Side-chain changes in a minibinder against an Oscillospiraceae thioesterase domain-containing protein

Target, thioesterase domain-containing protein: MTPELKEKLLRYANEKEPFTAHNHIRVCDIDEGSSRLELDLTEQSLNRWGQPHGGVLFTLADDACGLALSGLRQETCVTVSAGIDFLAPAGEARRLIARGRVTRAGRRTCFCQAEITTAQGKLLAVAHSVWAYTGKPLPLGD

Starting binder: DDLEIEAVEAFVFYDPETGDPYLVLRVRFDNGDSHYYSFYDAEDLDEFFDLLDDLDFDIFDYLQ

Structure prediction before any mutation:
Amino acid sequence: MTPELKEKLLRYANEKEPFTAHNHIRVCDIDEGSSRLELDLTEQSLNRWGQPHGGVLFTLADDACGLALSGLRQETCVTVSAGIDFLAPAGEARRLIARGRVTRAGRRTCFCQAEITTAQGKLLAVAHSVWAYTGKPLPLGD
Amino acid sequence: DDLEIEAVEAFVFYDPETGDPYLVLRVRFDNGDSHYYSFYDAEDLDEFFDLLDDLDFDIFDYLQ
């Protein structure tokens, strides 16, 4: 991936989706079929037990997968099916890291995986998803 | 008599020991019968989506 395309993708990912900003998600890297995101937990990110809300974890994982697809091919995409497994509590962690990876890619469809860890590498959740490219270009701008 | 596809439902599963994901499509027909198809790679899934298009079933009407 060229540095120019990576910069456009990162700008698009961090500027164009209000839901990403609302959840305090930062897109740190996008490459061909991969992504790395960070989320700083706030009180609004937590469930009643003081742990990351399951919906926040799924949002982070979904973004990681979708942006991995955006890095592979600059087309819009839609989710065919997705699932997440919650493996461990975050404990005292305040920063979460998500890594998205396209595991198989066809002409129209992709299988994707996201792993969510603490900054220390503790695995909190794993998501698996299947996506389809729509054929419409990403609106990256100039 | 020829049956018509009423719905296609998608489920992602994984092997808990290997972590390998796969997609299952449940094709439901208008007579109440269902057939299940498993896909472990994207090329086979692409071909199945092409088959649905040939049958005038627009899978994108059901995707998010």

All structures and binding effects described here, however plausible, were computed rather than measured.

1. Leu45Asp in the binder was predicted to impair binding severely relative to the starting design, which remained the baseline. Leu45, in helix 1, had rested against target Thr109, whereas the variant could not be placed reliably on the target. Burying a carboxylate in place of a hydrophobic side chain was probably costly.

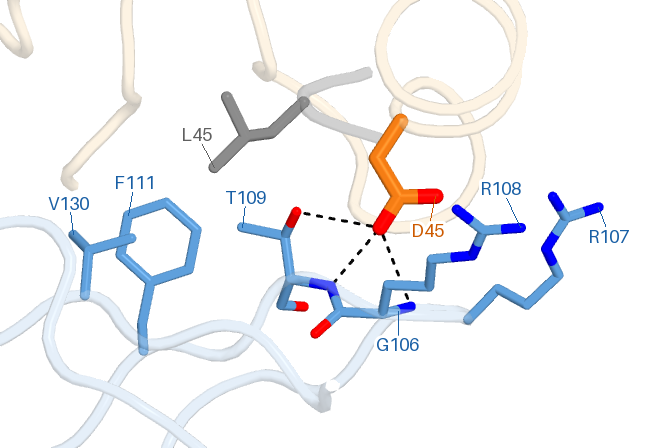
Leu45Asp near target Thr109, Phe111 and Val130, with the old side chain gray, the new one orange and target residues blue. Throughout, dashed lines are the polar contacts of just the one model drawn; the text follows the consensus of the predictions, so the two can differ.

2. Phe49Trp+Asp50Glu was predicted to diminish binding and was discarded. In helix 1, Phe49 had contacted target Val80, Arg108 and Thr109, while Asp50 formed salt bridges with target Arg107 and Arg108. No dependable complex emerged. Both changes preserved chemical character, so added size may have been responsible at either position.

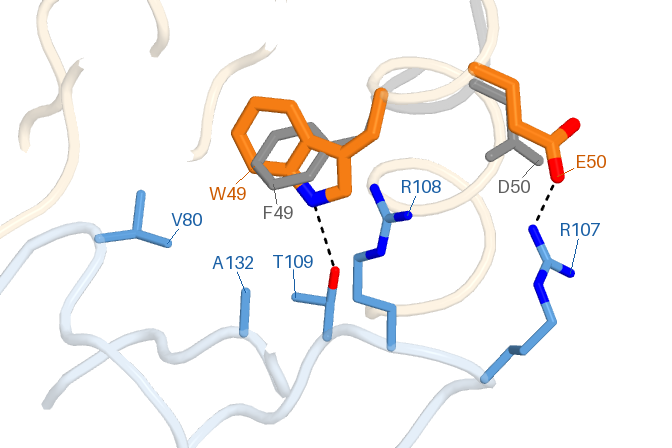
Phe49Trp+Asp50Glu with target Val80, Arg107, Arg108 and Thr109.

3. Asp50Tyr reduced predicted binding, and the baseline stood. The binding geometry became uncertain, plausibly because a neutral ring could not replace the carboxylate that had paired with target Arg107 and Arg108.

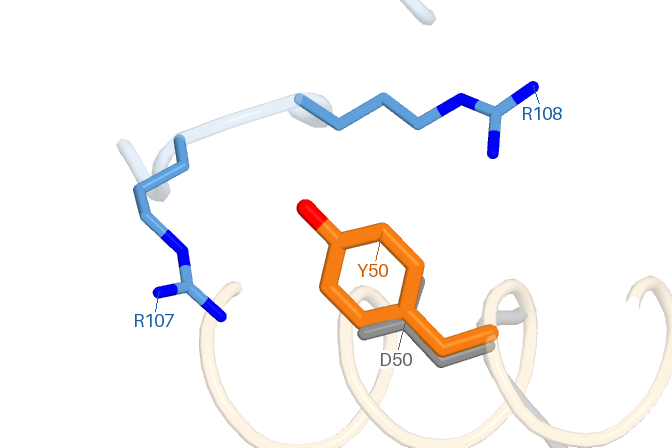
Asp50Tyr beside target Arg107 and Arg108.

4. Ala10Leu was predicted to be strongly deleterious and was rejected. The methyl group of Ala10, in strand 1, had lain against target Val80. Leucine yielded no credible bound arrangement, suggesting that this site had little spare room.

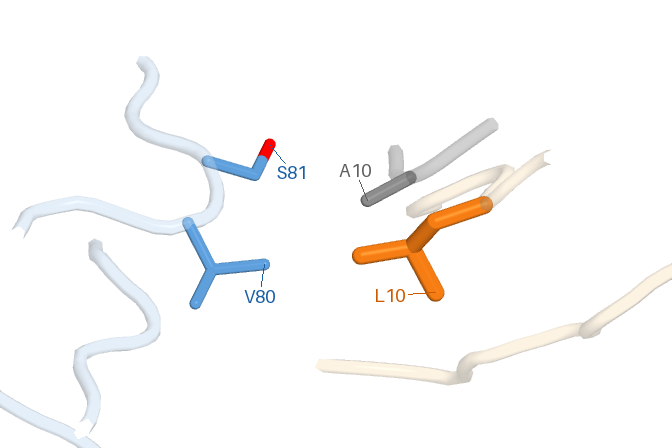
Ala10Leu beside target Val80 and Ser81.

5. Ile59Phe was predicted to boost binding and became the baseline. Ile59, in helix 2, had made no persistent target contact, but the longer phenylalanine reached target Val80. Binder Phe60 exchanged target Val78 for Arg108, binder Leu63 also left Val78, and binder Gln64 lost its backbone hydrogen bond with target Thr79. The new hydrophobic packing apparently outweighed these losses.

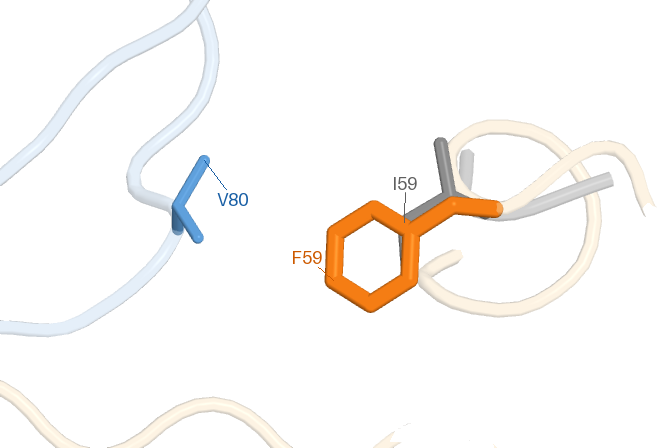
Ile59Phe with target Val80.

6. Phe11Gln+Pro21Trp left predicted binding essentially unchanged and was not retained. Position 11, in strand 1, only grazed target Ser81 with either side chain. In strand 2, Trp21 kept proline's backbone hydrogen bond to target Arg104 and its packing against His128. It lost target Phe111 but reached Asp85 and hydrogen-bonded to His128, while binder Leu63 regained target Val78. These new contacts brought no evident net benefit.

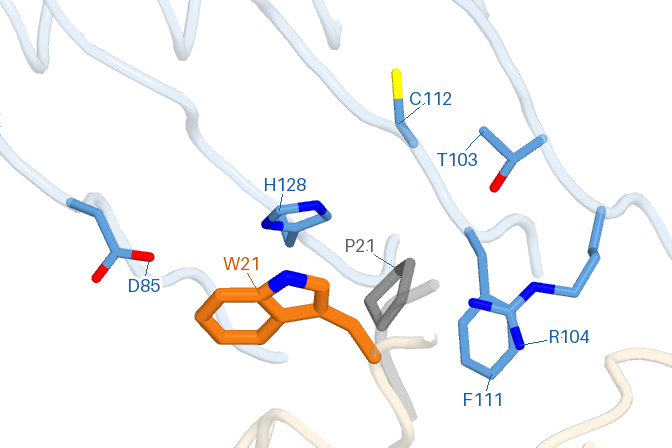
Pro21Trp with target Asp85, Arg104, Phe111 and His128.

7. Asp41Glu was predicted to be neutral, so aspartate stayed. Both acids made only marginal contact with target Arg104 and Phe111 from a binder loop, where an extra methylene group presumably mattered little.

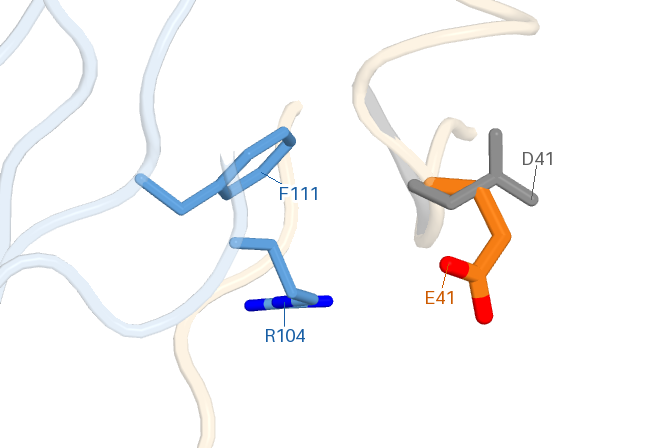
Asp41Glu near target Arg104 and Phe111.

8. For Tyr40Phe+Phe49Asn, the predicted effect was strongly negative, and neither change was kept. Loop residue Tyr40 had hydrogen-bonded through its backbone to target Arg104, and Phe49 had leaned on target Thr109; the variant had no well-defined placement. Because phenylalanine could offer the same backbone bond, losing the ring at position 49 seemed the likelier cause, although this was not tested alone.

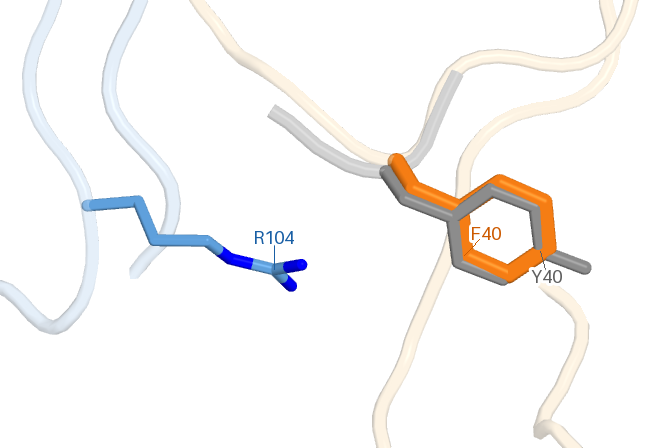
Tyr40Phe beside target Arg104.

9. Phe60Asp was predicted to diminish binding sharply and was dropped. Phe60, in helix 2, had packed against target Arg108 and Ala132, and no reliable complex was obtained with aspartate. Despite the nearby arginine, this position appeared to need nonpolar bulk more than a complementary charge.

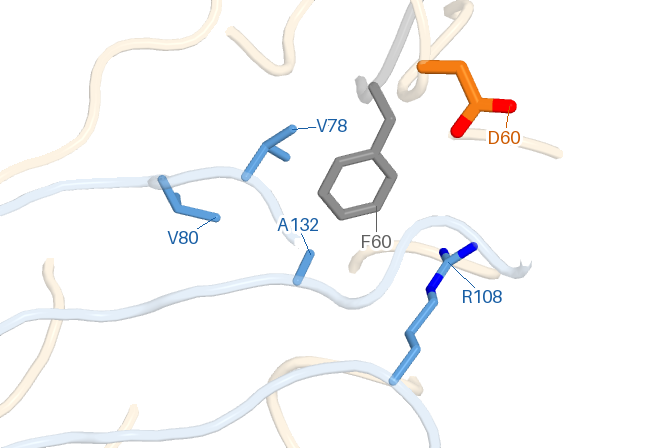
Phe60Asp with target Val78, Val80, Arg108 and Ala132.

10. With Phe11Tyr, predicted binding was about the same, and the baseline was kept. Tyrosine, like phenylalanine and the earlier glutamine, merely brushed target Ser81, consistent with a side chain peripheral to the interface.

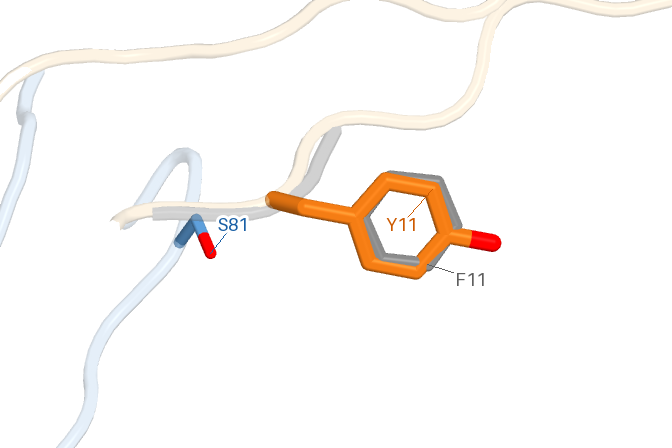
Phe11Tyr near target Ser81.

11. Phe60Ile was predicted to improve binding and was carried forward. Isoleucine preserved the contacts with target Arg108 and Ala132 and added Thr134. Binder Phe49 gained packing and a backbone hydrogen bond with target Arg108, and binder Leu63 recovered target Val78, although binder Asp46 stopped packing against Arg108. The branched aliphatic side chain may have let both helices settle more favorably than the ring had.

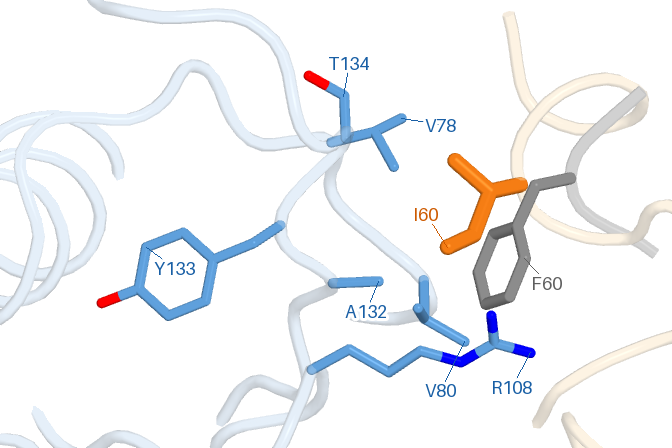
Phe60Ile with target Arg108, Ala132 and Thr134.

12. Phe39Leu+Phe49Ile was predicted to impair binding greatly and was rejected. Phe39, in strand 3, had scarcely reached target Phe111, whereas Phe49 had engaged target Arg108 and Thr109. The variant's position on the target was unresolved. Every replacement of Phe49 had thus accompanied a setback, hinting that its ring mattered, but each came with a second change.

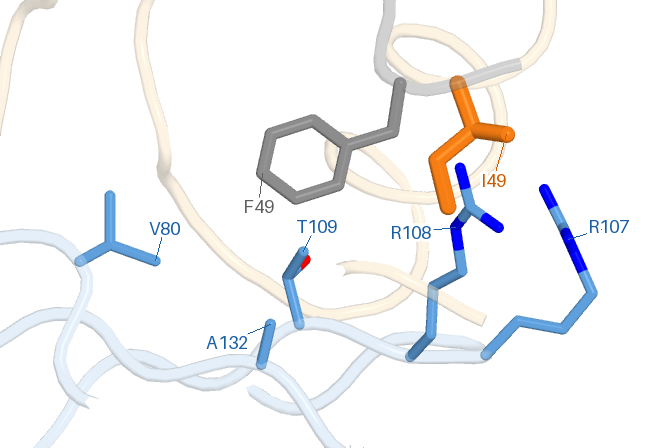
Phe49Ile, with the variant superimposed on the earlier design's pose, near target Val80, Arg108 and Thr109.

13. Leu45Ile+Leu63Thr markedly reduced predicted binding and was not adopted. Ile45 retained leucine's contacts with target Thr109 and Phe111, but Thr63, in helix 2, lost those with target Val78 and Val80. Binder Val12 also lost target Ala82 and His128, and binder Pro21 lost target Phe111, while binder Ala42 gained packing against target Thr109. The shorter, more polar threonine was a plausible cause, though altered branching at position 45 could have contributed.

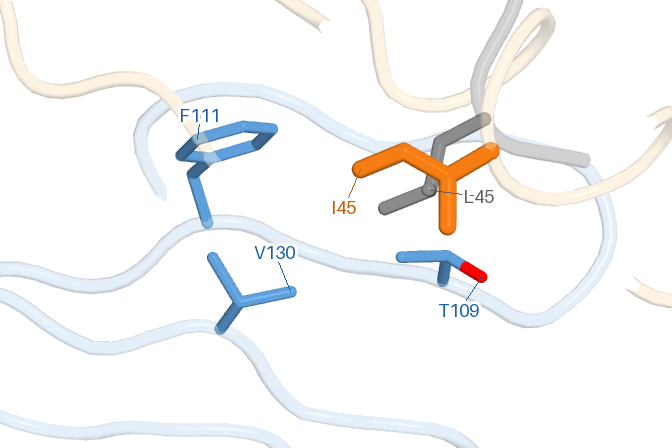
Leu45Ile with target Thr109, Phe111 and Val130.

14. Leu63Tyr was predicted to be deleterious, so leucine remained. Where leucine had nestled against target Val78 and Val80, tyrosine only skimmed Thr79 and Val80, and binder Ile60 lost target Arg108 and Ala132. The larger ring probably fitted the valine patch poorly and disturbed helix 2.

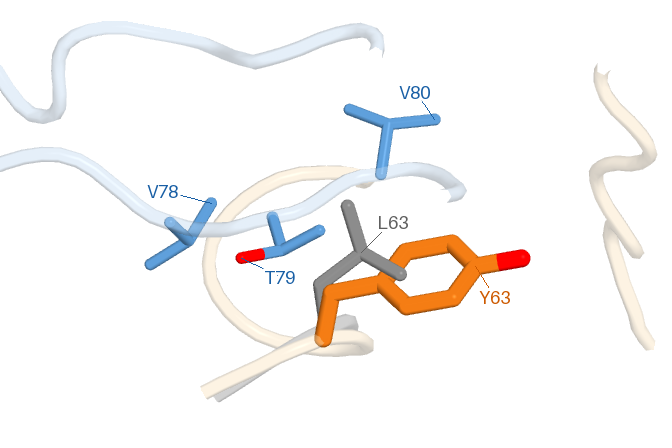
Leu63Tyr near target Val78, Thr79 and Val80.

15. The predicted effect of Asp46Leu was strongly negative, and the change was discarded. From helix 1, Asp46 had contacted target Gly106 and Arg107 and hydrogen-bonded to the backbone of Arg107, Arg108 and Thr109, as well as the Thr109 side chain. A leucine side chain cannot accept hydrogen bonds, which likely explained why no convincing complex was found.

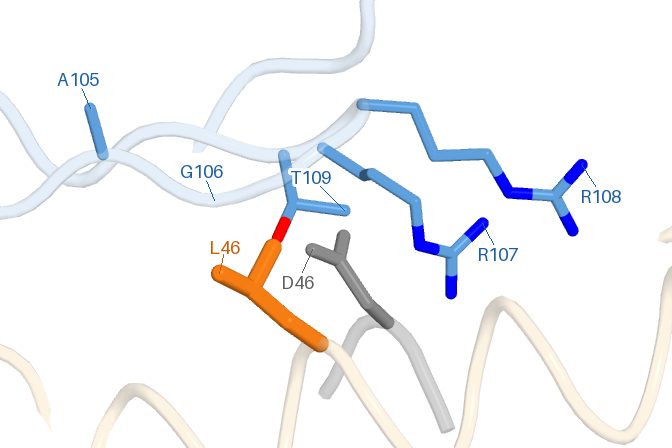
Asp46Leu, with the variant overlaid on the earlier design's pose, beside target Gly106, Arg107, Arg108 and Thr109.

16. Tyr14Arg+Tyr40His was predicted to be neutral and left the baseline in place. In strand 1, Arg14 maintained tyrosine's packing against target His128 and added a salt bridge with Asp85. His40 preserved the backbone hydrogen bond to target Arg104, and binder Gly19 and Pro21 gained contacts with target Gln113. The cost of desolvating the new charge pair may have offset these additions.

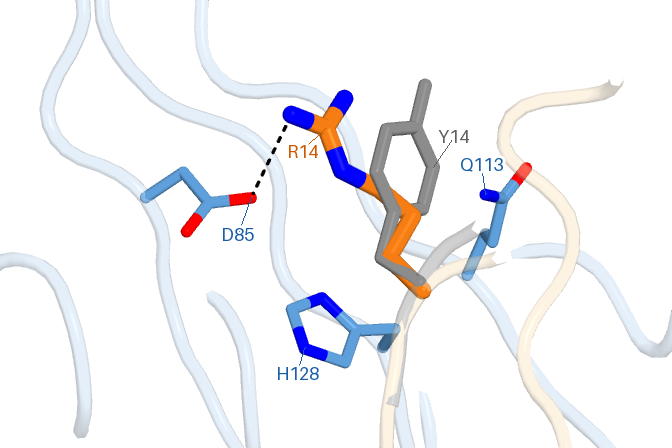
Tyr14Arg with target Asp85, Gln113 and His128.

17. Ile60Ala was predicted to diminish binding drastically, and isoleucine was retained. It had spanned target Arg108, Ala132 and Thr134, whereas the alanine variant lacked a trustworthy binding mode. Together with steps 9 and 11, this suggested a need for a substantial hydrophobic side chain.

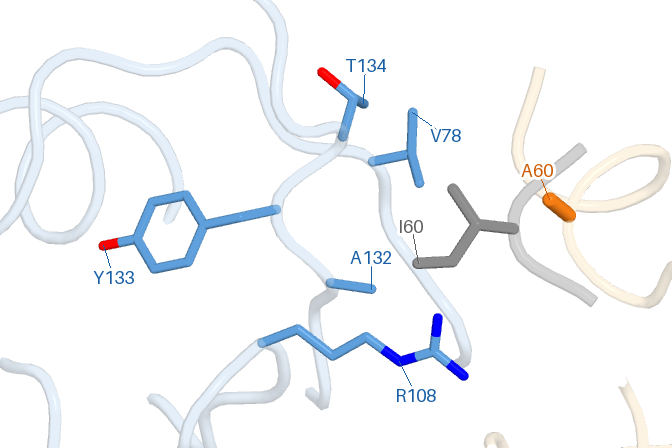
Ile60Ala with target Arg108, Ala132 and Thr134.

18. Tyr14Trp was predicted to be beneficial and entered the baseline. Tyrosine had packed only against target His128; tryptophan also covered Gly83 and Asp85 and hydrogen-bonded to the latter. Binder Val12 and Pro21 lost their contacts with target His128. The indole, combining a broad face with an NH donor, seemed well suited to these target strands.

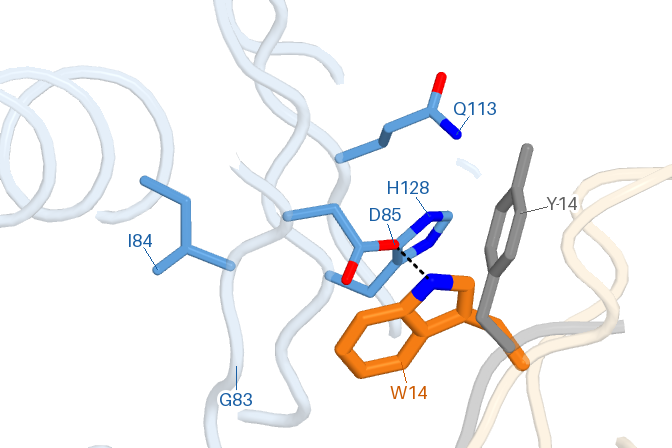
Tyr14Trp with target Gly83, Asp85 and His128.

19. Pro21Ala+Asp53Glu improved predicted binding, and both changes were kept. Ala21 retained the backbone hydrogen bond to target Arg104 but gave up proline's packing against Arg104 and Phe111. Glu53, in helix 1, preserved the salt bridge with target Arg108, while binder Phe49 lost its backbone hydrogen bond to that residue. The contacts did not explain the gain, and neither change could be credited alone.

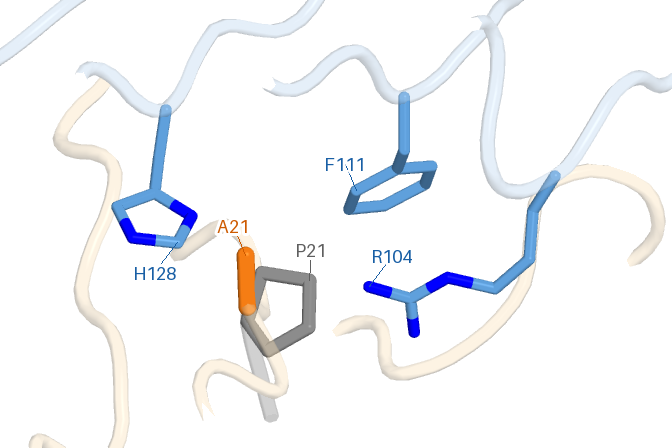
Pro21Ala near target Arg104, Phe111 and His128.

The best design carried Tyr14Trp+Pro21Ala+Asp53Glu+Ile59Phe+Phe60Ile. Its predicted binding was greatly improved over the start, and its interface was modelled with confidence.

Final binder: DDLEIEAVEAFVFWDPETGDAYLVLRVRFDNGDSHYYSFYDAEDLDEFFDLLEDLDFDFIDYLQ

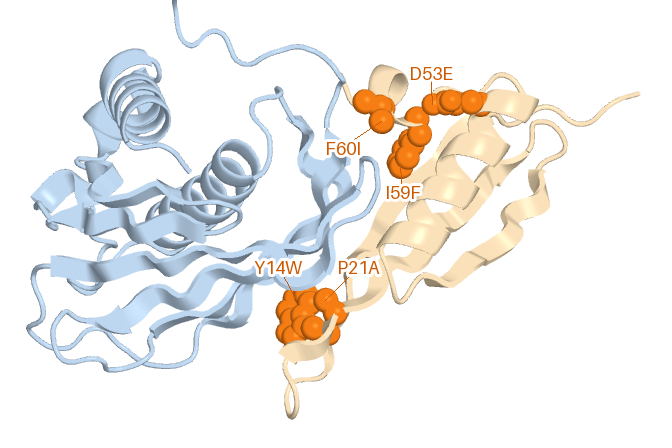
The final complex, with the target pale blue, the binder pale orange and side chains that differ from the start as orange spheres.

Overall, the predictions favored a binder that met the target's Gly106–Thr109 segment with acids: Asp46 for hydrogen bonds to the target backbone, and Asp50 and an acid at position 53 for salt bridges with the arginines. They also favored well-fitted hydrophobic side chains, with binder Phe59 and Leu63 on the target's Val78/Val80 patch, Ile60 against target Arg108, Ala132 and Thr134, and Leu45 and probably Phe49 against target Thr109. Along the binder's strands, they preferred a small residue at position 10 and tryptophan at 14, while binder positions 10, 12, 21, 40 and 42 supplied backbone hydrogen bonds. The changes tried at positions 11 and 41 offered no evident advantage. The predictions argued against replacing the acids at 46 or 50 with uncharged bulk, placing an acid at 45 or 60, enlarging 10 or 63, and trimming 60 to alanine.